# A nanobody interface on a Paenibacillus HicA family toxin

The nanobody covers a surface where two helices, a strand and nearby loops meet, placing charged side chains beside a hydrophobic patch. The target is a HicA family toxin from a Paenibacillus type II toxin-antitoxin system. Every structure and binding outcome here comes from prediction, not measurement.

Target sequence: MAACDPWKYTNVTGEVFRTLRSLAQKEGFHIPNAPSGEFSIRKGGMSLNFHYSWNQNNGGLTITCLKKPSLIGCPMVKGIADQILRQSGGRPA

Starting nanobody: QVQLVESGGGLVQAEGSLRLSCLVSGDIGILDIMGWYRQAPGKQREFVARIFFGGATEYADSVRGRFTISKDNSKKTLYLQMGSLQPEDTAVYYCRLDSVRPYWGQGTQVTVSS

Structure prediction before any mutation:
Amino acid sequence: MAACDPWKYTNVTGEVFRTLRSLAQKEGFHIPNAPSGEFSIRKGGMSLNFHYSWNQNNGGLTITCLKKPSLIGCPMVKGIADQILRQSGGRPA
Amino acid sequence: QVQLVESGGGLVQAEGSLRLSCLVSGDIGILDIMGWYRQAPGKQREFVARIFFGGATEYADSVRGRFTISKDNSKKTLYLQMGSLQPEDTAVYYCRLDSVRPYWGQGTQVTVSS
């Protein structure tokens, strides 16, 4: 059961996905080198878990927050996800 | 690589106010969490307040309503506004940054007299 509704992004090319993974590493978490998977962000005793599914053919990427602290709302997490996606070259749908 | 320098501590009378500052040298990551902890003589270091990425805040019950955490990203500075101070707030206050690893400042002394 997901903590938030899924978020959709466009223009996620191979280059954009590689950039996204690089930005994740810089922020201290690991996105698998695979079209779909899960990743976690752990900082300050808090943990967030995500699932992603990437369609390389059309550049669509869906991110679903599976778990988050109750303290942090879905719009706040989405705002940060949107920021990172834009930095990598993707666009919120 | 990252250093934290606290300032603004001092001696203040009960019911008084102080504002602590923590200057961060180096880059603050988008997902970094910043906070304040304190340690009174003979006691363990305890959580006071923290501010998460996106701006959400959390406070220890003992300071809720009296203390306010905030940050200024352009100045790379974390603040703790402390009001309605009581003698039991006397402690060394430490700044903490949770980045790819945790970082601590050296602390600033706050002493509240009756």
């Amino acid at each position: 059961m997901a903590a938030c509704d899924p978020w959709k992004y466009t223009n996620v090319t191979g280059e954009v996905f590689r950039t996204l993974r690089s930005l994740a590493q810089k922020e201290g978490f690991h996105i698998p080198n695979a079209p779909s998977g899960e990743f976690s962000i752990r900082k300050g005793g808090m943990s967030l878990n995500f699932h992603y599914s990437w369609n390389q053919n059309n550049g669509g990427l869906t991110i679903t927050c599976l778990k988050k602290p109750s303290l942090i709302g879905c719009p706040m997490v989405k705002g940060i996800a949107d920021q990172i996606l834009r930095q990598s070259g993707g666009r919120p749908a | 690589q990252v250093q934290l320098v606290e300032s603004g501590g001092g001696l203040v009378q009960a019911e008084g106010s102080l504002r602590l500052s923590c200057l961060v040298s180096g880059d603050i990551g988008i997902l970094d969490i910043m906070g304040w902890y304190r340690q009174a003589p003979g006691k363990q270091r305890e959580f006071v307040a923290r501010i998460f990425f996106g701006g959400a805040t959390e406070y220890a019950d003992s300071v809720r309503g009296r203390f306010t955490i905030s940050k200024d990203n352009s100045k790379k500075t974390l603040y703790l506004q402390m009001g309605s101070l009581q003698p039991e707030d006397t402690a060394v206050y430490y700044c903490r940054l949770d980045s790819v690893r945790p970082y601590w400042g050296q602390g600033t002394q706050v002493t509240v007299s009756s």

Numbering is sequential along each chain and follows no antibody scheme. In the binder's CDR1, the backbones of I30 and L31 hydrogen-bond to target E27, while binder D32 forms a salt bridge with target K43 despite lying near the like charge of E27. In CDR2, F52, F53, A56 and E58 cover the target's hydrophobic M46, L71, I72, M76 and I80. Binder R50 and, from CDR3, D98 meet target G44.

Each round makes substitutions in the incumbent, the best binder so far.

## The CDR1 and CDR2 contact surface

Round 1 makes I30->V/G55->S, which is predicted to be harmless but no improvement, so the starting design stays. The shorter valine keeps the backbone hydrogen bond to target E27 while giving up isoleucine's packing against E27 and Q83. Binder G55 only grazes target M76, and serine finds no lasting partner.

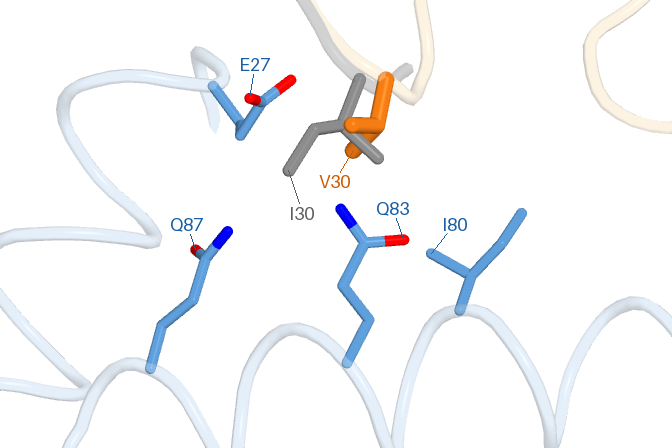
I30->V beside target E27, I80, Q83 and Q87, with the old side chain gray, the new one orange and target residues blue. Throughout, dashed lines are the polar contacts of just the one model drawn; only those that persist from model to model count as bonds in the text.

In round 2, G29->R/G54->S brings a large predicted loss. Binder G29 lies lightly against target E27, and G54 against target M76 and I80, but the variant cannot be placed reliably. Glycine fits tight spaces and unusual backbone angles, so either new side chain might disturb its loop.

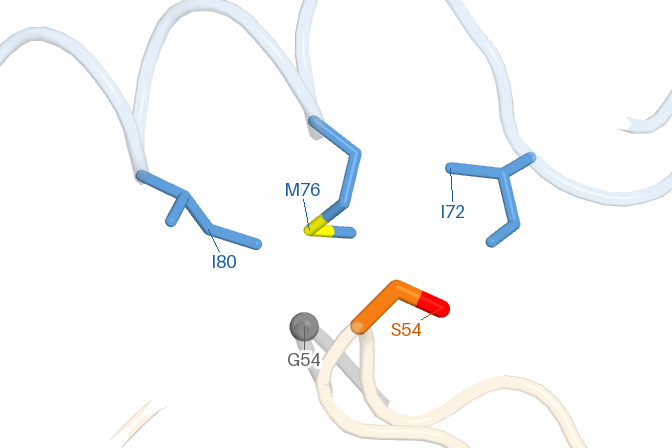
G54->S near target I72, M76 and I80.

With I30->V/L31->I/R50->G/A56->P in round 3, computed binding goes down. The original residues supply hydrogen bonds to target E27 and G44 and packing that includes target F29 and M76. No dependable arrangement shows what survives. Glycine cannot replace the arginine side chain, and proline may strain CDR2, though neither effect is isolated.

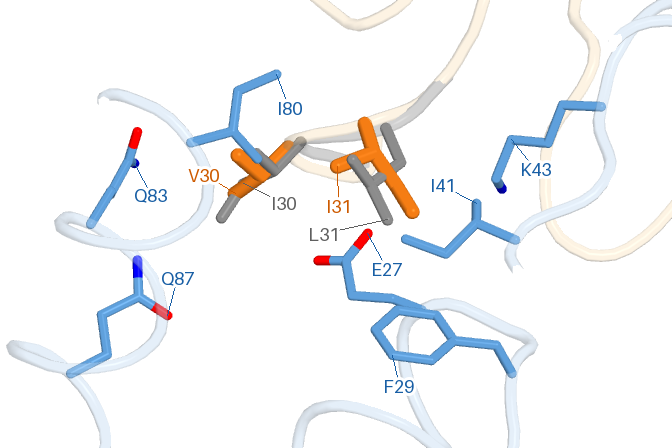
L31->I and I30->V among target E27, F29, I41, K43 and Q83.

Round 4, I33->V/A56->F/V100->L/P102->D, underperforms in silico. Binder V33 only brushes target K43, against which isoleucine rests, and F56 meets target L71 instead of M76. Binder L100 stays peripheral, and position 102 still has no steady partner. Elsewhere, binder F52 trades target L71 for G44, which binder D98 no longer packs against, so the cost may lie in rearranged packing.

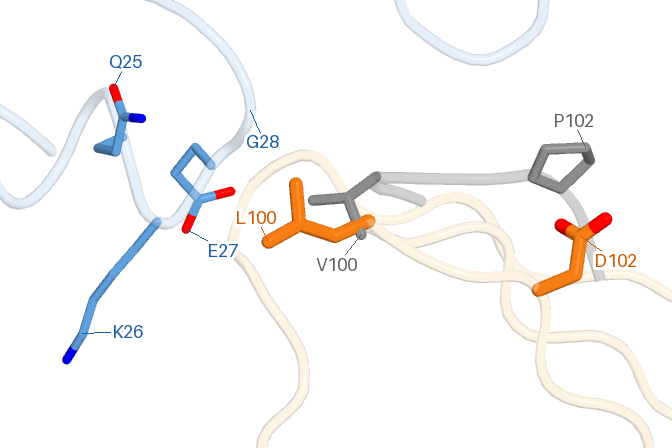
V100->L and P102->D with target Q25, K26, E27 and G28.

Round 5 introduces G29->A/A56->G/D98->G/S99->P and is predicted to be very harmful. It removes the side chains that meet target M76 and G44 and puts proline where serine skims target K43. The resulting complex is too uncertain to read; lost packing and altered loop flexibility are both plausible causes.

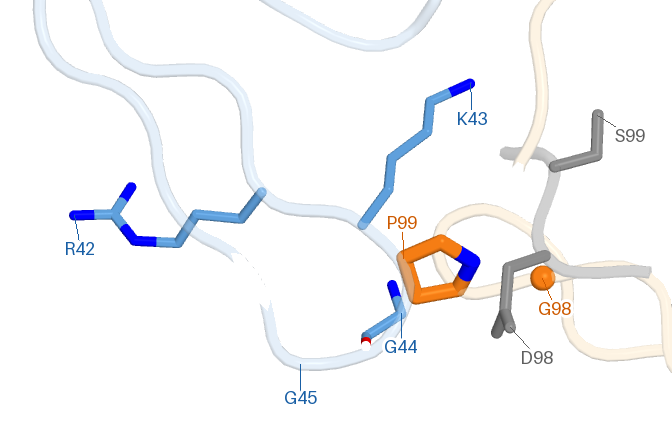
S99->P and D98->G, laid onto the incumbent's pose, near target R42, K43, G44 and G45.

In round 6, L31->V/R50->Q/F52->I/T57->V outperforms the starting design in silico. Binder V31 loses leucine's contact with target F29 but retains E27, I41 and K43. Binder Q50 preserves the hydrogen bond to the target G44 backbone, and I52 covers target M46, L71 and I72 as phenylalanine does. Binder V57 drops a faint contact with target L71, while the unchanged F53 now reaches target L48. Smaller side chains may let the loops settle better, although no single substitution can take the credit. All four are carried forward in the new incumbent.

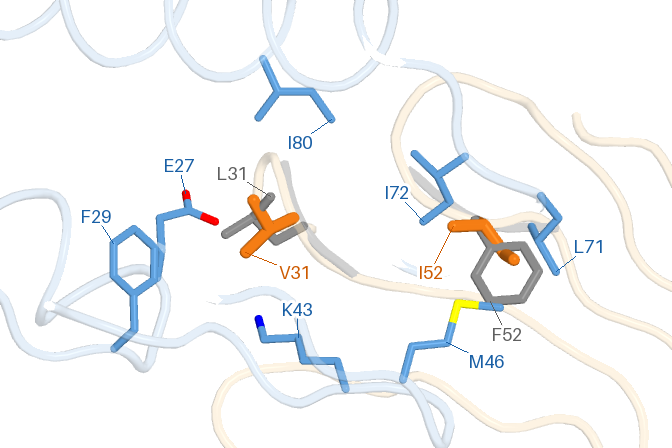
L31->V and F52->I with target E27, F29, K43, M46, L71 and I72.

## Side chains facing target E27 and the hydrophobic patch

Round 7 applies V31->L/I52->F/G54->L/V100->I, and computed binding falls sharply. The variant has no trustworthy placement. Binder L31 and F52 both fit in the starting design, so suspicion falls more on the added bulk at position 54, close to target M76 and I80, or at position 100, which rests against target G28.

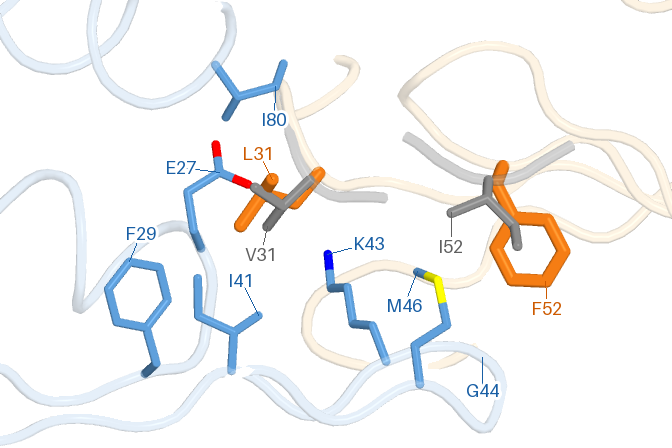
V31->L and I52->F with target E27, F29, I41, K43 and M46.

A large predicted loss follows V31->E/I52->G/D98->A/S99->E in round 8. The new contacts are unresolved, but the old ones suggest several problems. Glutamate at binder position 31 would face the like charge of target E27, glycine at 52 would uncover target M46, L71 and I72, and alanine cannot make the hydrogen bond that binder D98 now forms with the target G44 backbone.

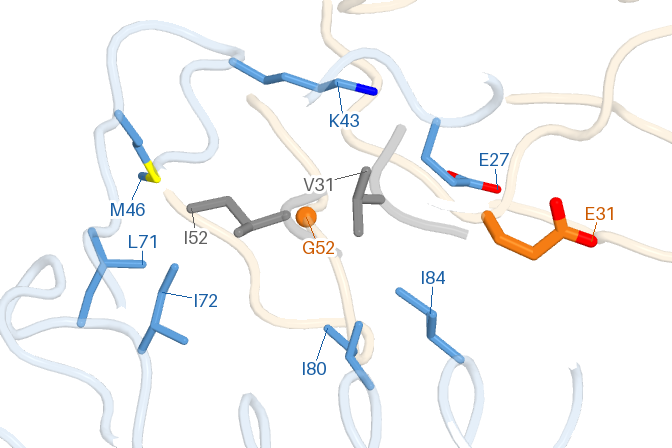
V31->E and I52->G, superimposed on the incumbent's pose, with target E27, K43, M46, L71 and I72.

Round 9, V31->L/I52->Q, underperforms badly in silico. Leucine restores the starting residue beside target E27, while glutamine puts a polar amide where isoleucine lies against target M46, L71 and I72. That mismatch is the likelier cause, though the variant gives no reliable structure to confirm it.

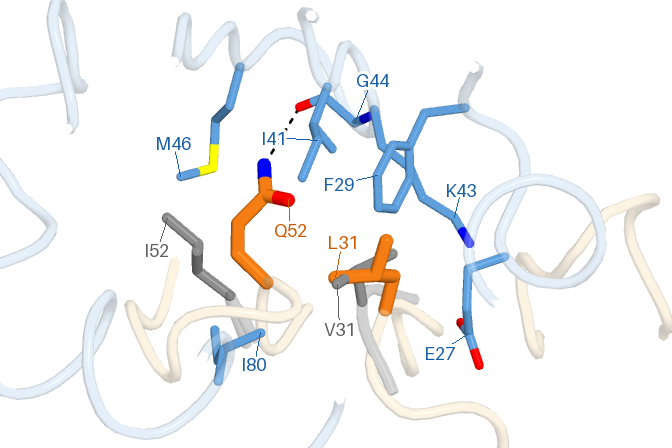
V31->L and I52->Q near target E27, F29, K43, G44 and M46.

Round 10 tests V31->W/F53->M, which is predicted to be strongly harmful. Tryptophan may be too large for valine's place among target E27, I41 and K43, and flexible methionine replaces a ring that touches target L48, I72 and I80. Where either new side chain settles is uncertain.

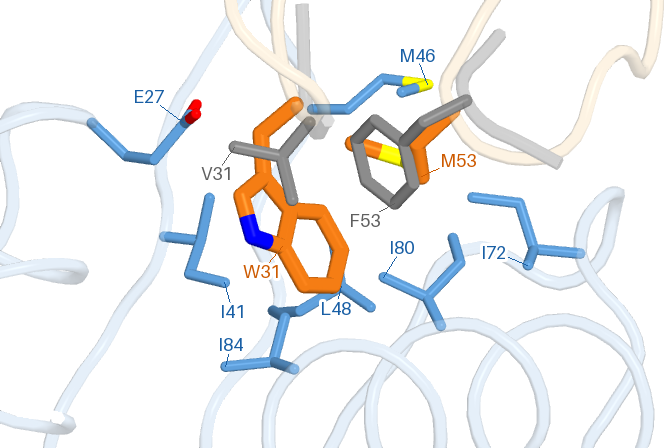
V31->W and F53->M with target E27, I41, L48, I72 and I80.

For I30->L/I33->R/I52->P/D98->G, in round 11, computed binding drops steeply. No clear binding mode remains. Binder I30 lies along target E27, Q83 and I84, where leucine would present a different shape. Arginine at 33 would bring positive charge toward target K43, proline could distort CDR2 over the hydrophobic patch, and glycine removes the side chain bonded to target G44.

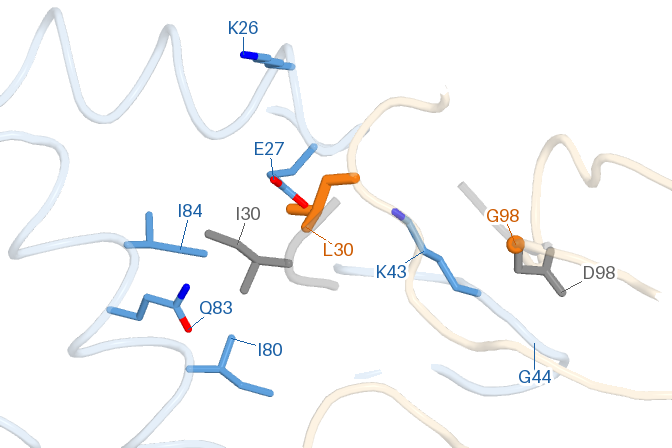
I30->L and D98->G, laid onto the incumbent's pose, with target E27, K43, G44, Q83 and I84.

Round 12 makes Q50->W/E58->L, at a large predicted loss. In the incumbent, Q50 hydrogen-bonds to the target G44 backbone and E58 just reaches target L71. The variant cannot be positioned with confidence, and these modest contacts do not explain the size of the loss.

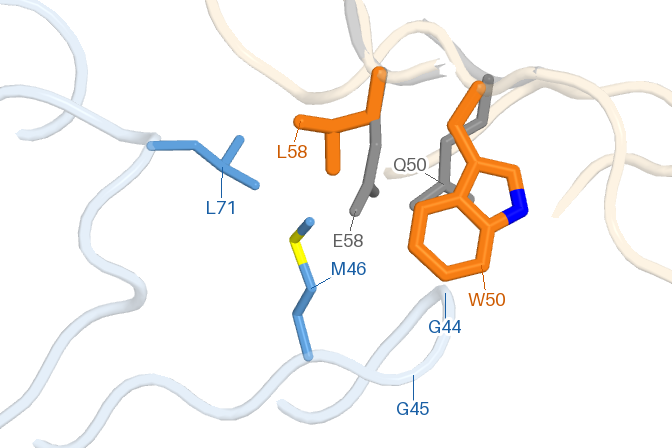
Q50->W and E58->L, overlaid on the incumbent's pose, near target G44, G45, M46 and L71.

In round 13, V31->I/I52->K underperforms by a wide margin in silico. Isoleucine adds a carbon beside target E27 and K43, and lysine brings a charge to target M46, L71 and I72. Burying that charge would probably be costly, but the variant's contacts cannot be assigned.

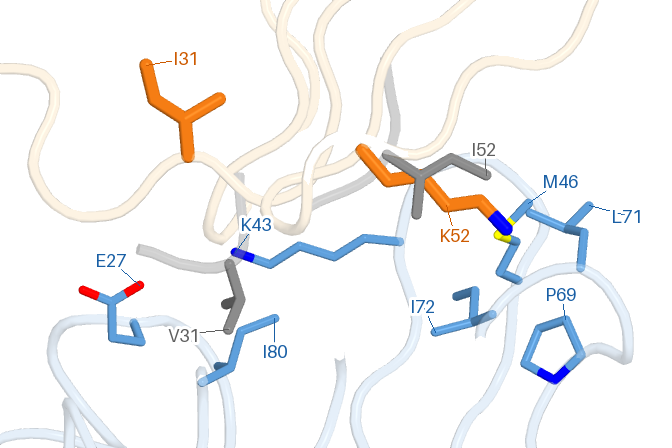
V31->I and I52->K, laid onto the incumbent's pose, with target E27, K43, M46, L71 and I72.

Round 14 combines I33->S/I52->Y/G54->L/E58->P and is predicted to be very harmful. No credible complex emerges. Serine shortens the side chain lying against target K43, while CDR2 gains bulk, a hydroxyl and a proline opposite the hydrophobic patch. Crowding or a changed loop shape could account for the result.

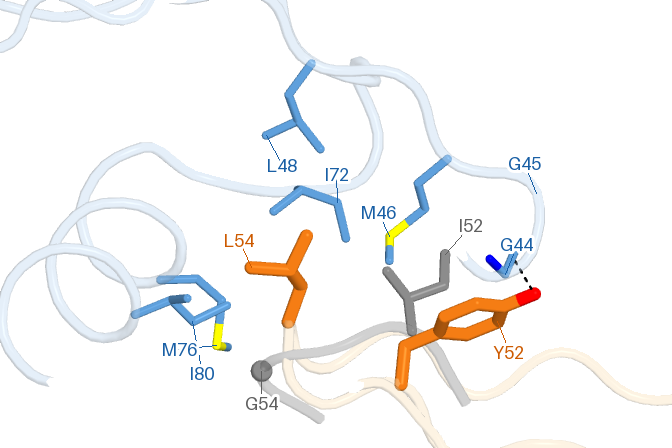
G54->L and I52->Y near target M46, L48, I72, M76 and I80.

With G29->R/I30->W/D32->N/I52->T in round 15, computed binding goes far down. Neutral asparagine would ease repulsion from target E27 but forfeit the salt bridge to target K43. Two bulky residues also enter CDR1 near E27, and threonine offers the hydrophobic patch less nonpolar surface. Without a dependable placement, these remain possibilities.

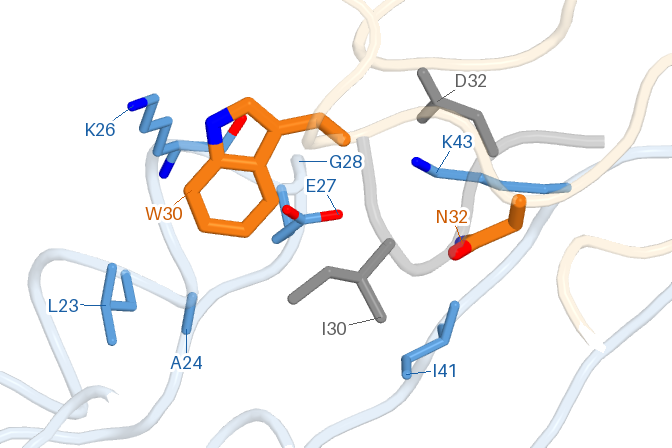
I30->W and D32->N, superimposed on the incumbent's pose, with target L23, K26, E27, I41 and K43.

## Around the target's I80 helix and G44 loop

Round 16, F53->G/V100->A, gives a large predicted loss. Both substitutions remove hydrophobic surface: the ring that meets target L48, I72 and I80, and part of the side chain against target G28. The variant's position is unresolved, and the two effects cannot be separated here.

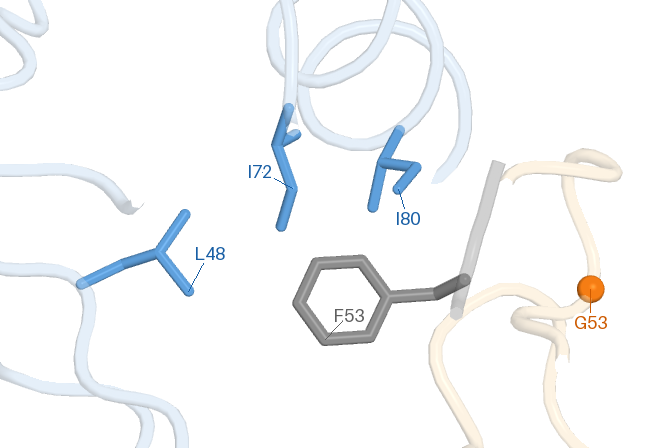
F53->G, laid onto the incumbent's pose, beside target L48, I72 and I80.

In round 17, G29->A/G54->H/D98->G/V100->T underperforms severely in silico. The binder glycines near target E27 and M76 acquire side chains, the aspartate bonded to target G44 disappears, and the residue against target G28 becomes more polar. No firm arrangement results, as in earlier rounds that alter binder position 29, 54 or 98.

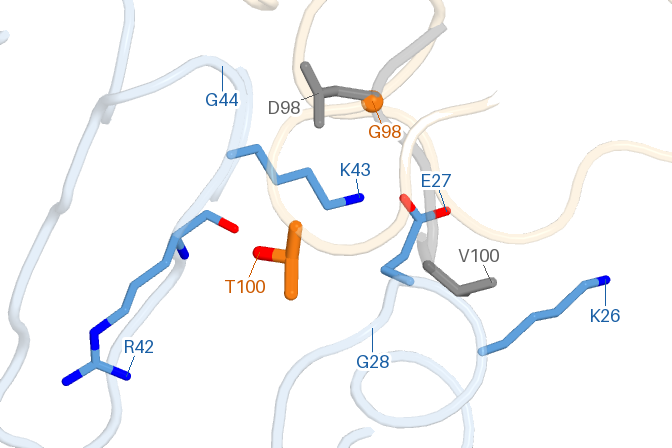
V100->T and D98->G, overlaid on the incumbent's pose, with target E27, G28, K43 and G44.

Round 18 makes Q50->R/F53->G, and computed binding is about level, leaving the incumbent in place. Glycine gives up the ring's contacts with target L48, I72 and I80. Arginine keeps the hydrogen bond to target G44 and adds packing against target M46. The ring is therefore dispensable in this setting. The contrast with round 16 could reflect compensation by binder R50, a cost of V100->A, or both.

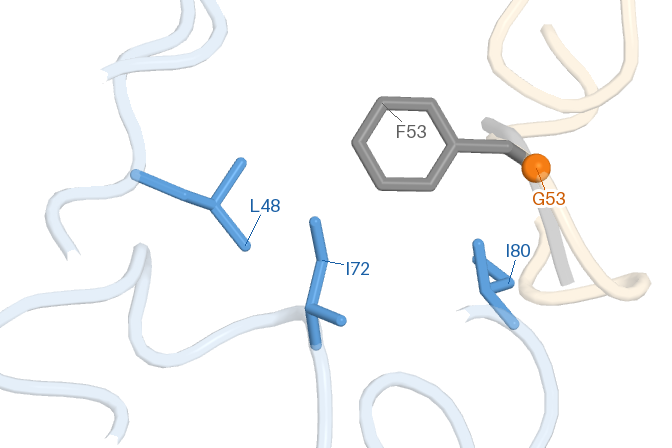
F53->G with target L48, I72 and I80.

Round 19 introduces V31->T/Q50->Y, a large predicted gain that becomes the new incumbent. Threonine resembles valine in shape but carries a hydroxyl. It retains the backbone hydrogen bond to target E27, adds hydrogen bonds to target E27 and K43, and rests against target E27, I80 and I84, where valine meets E27, I41 and K43. Tyrosine exchanges glutamine's hydrogen bond to target G44 for packing against target L71, I72 and M76.

The nanobody also shifts. Binder I30 gains target L23 and Q87, binder I33 moves from target K43 to I80, and binder I52 leaves target M46 and I72. A small polar group between the charges and a ring on the hydrophobic patch both appear well matched, but their separate contributions are unknown.

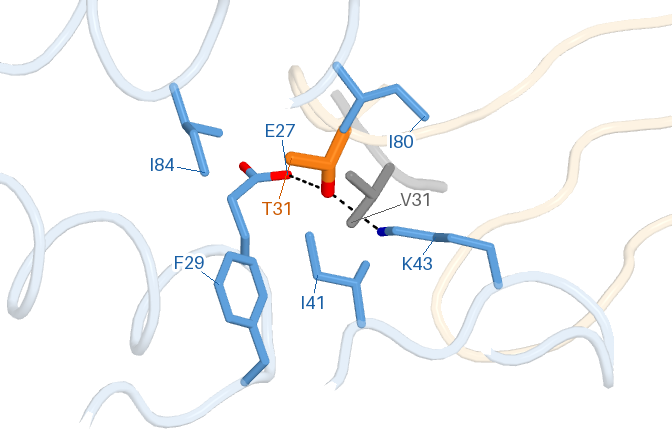
V31->T among target E27, F29, I41, K43, I80 and I84.

## The whole interface

The best design is that of round 19. It differs from the start by L31->T/R50->Y/F52->I/T57->V, far outperforms it in silico, and has a confidently predicted interface.

Final nanobody: QVQLVESGGGLVQAEGSLRLSCLVSGDIGITDIMGWYRQAPGKQREFVAYIIFGGAVEYADSVRGRFTISKDNSKKTLYLQMGSLQPEDTAVYYCRLDSVRPYWGQGTQVTVSS

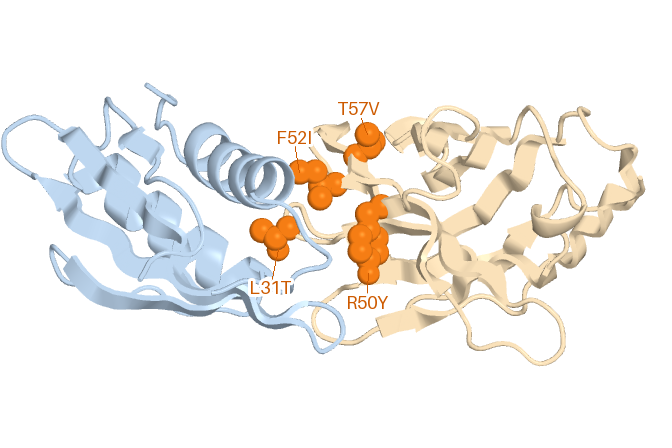
The final complex, with the target pale blue, the binder pale orange and side chains that differ from the start as orange spheres.

At the target's charged pair, E27 and K43, the predictions favor a CDR1 whose backbone hydrogen-bonds to E27, with a small hydroxyl-bearing residue at binder position 31 and an aspartate at 32 for the salt bridge. Aliphatic residues flank these, with binder I30 spanning the two helices and I33 on target I80.

Over the hydrophobic patch, they favor an aromatic residue at binder position 50, though tyrosine's gain comes together with T31 and the tryptophan variant fares poorly. Isoleucine suits position 52, which ends up against target M76, G79 and I80. Around this core, the binder's framework F47 meets target L71, F53 meets target Q83, and E58 hydrogen-bonds to the target G73 backbone. CDR3 holds target G44 through hydrogen bonds from binder R96 and the S99 backbone, with D98 and P102 alongside.

The predictions disfavor bulky or acidic residues at binder position 31; polar or charged residues, glycine or proline at 52; side chains at G29 or G54; and removal of D98. Each of these appears only alongside other substitutions, and before the shift in pose, so they are cautions drawn from combinations.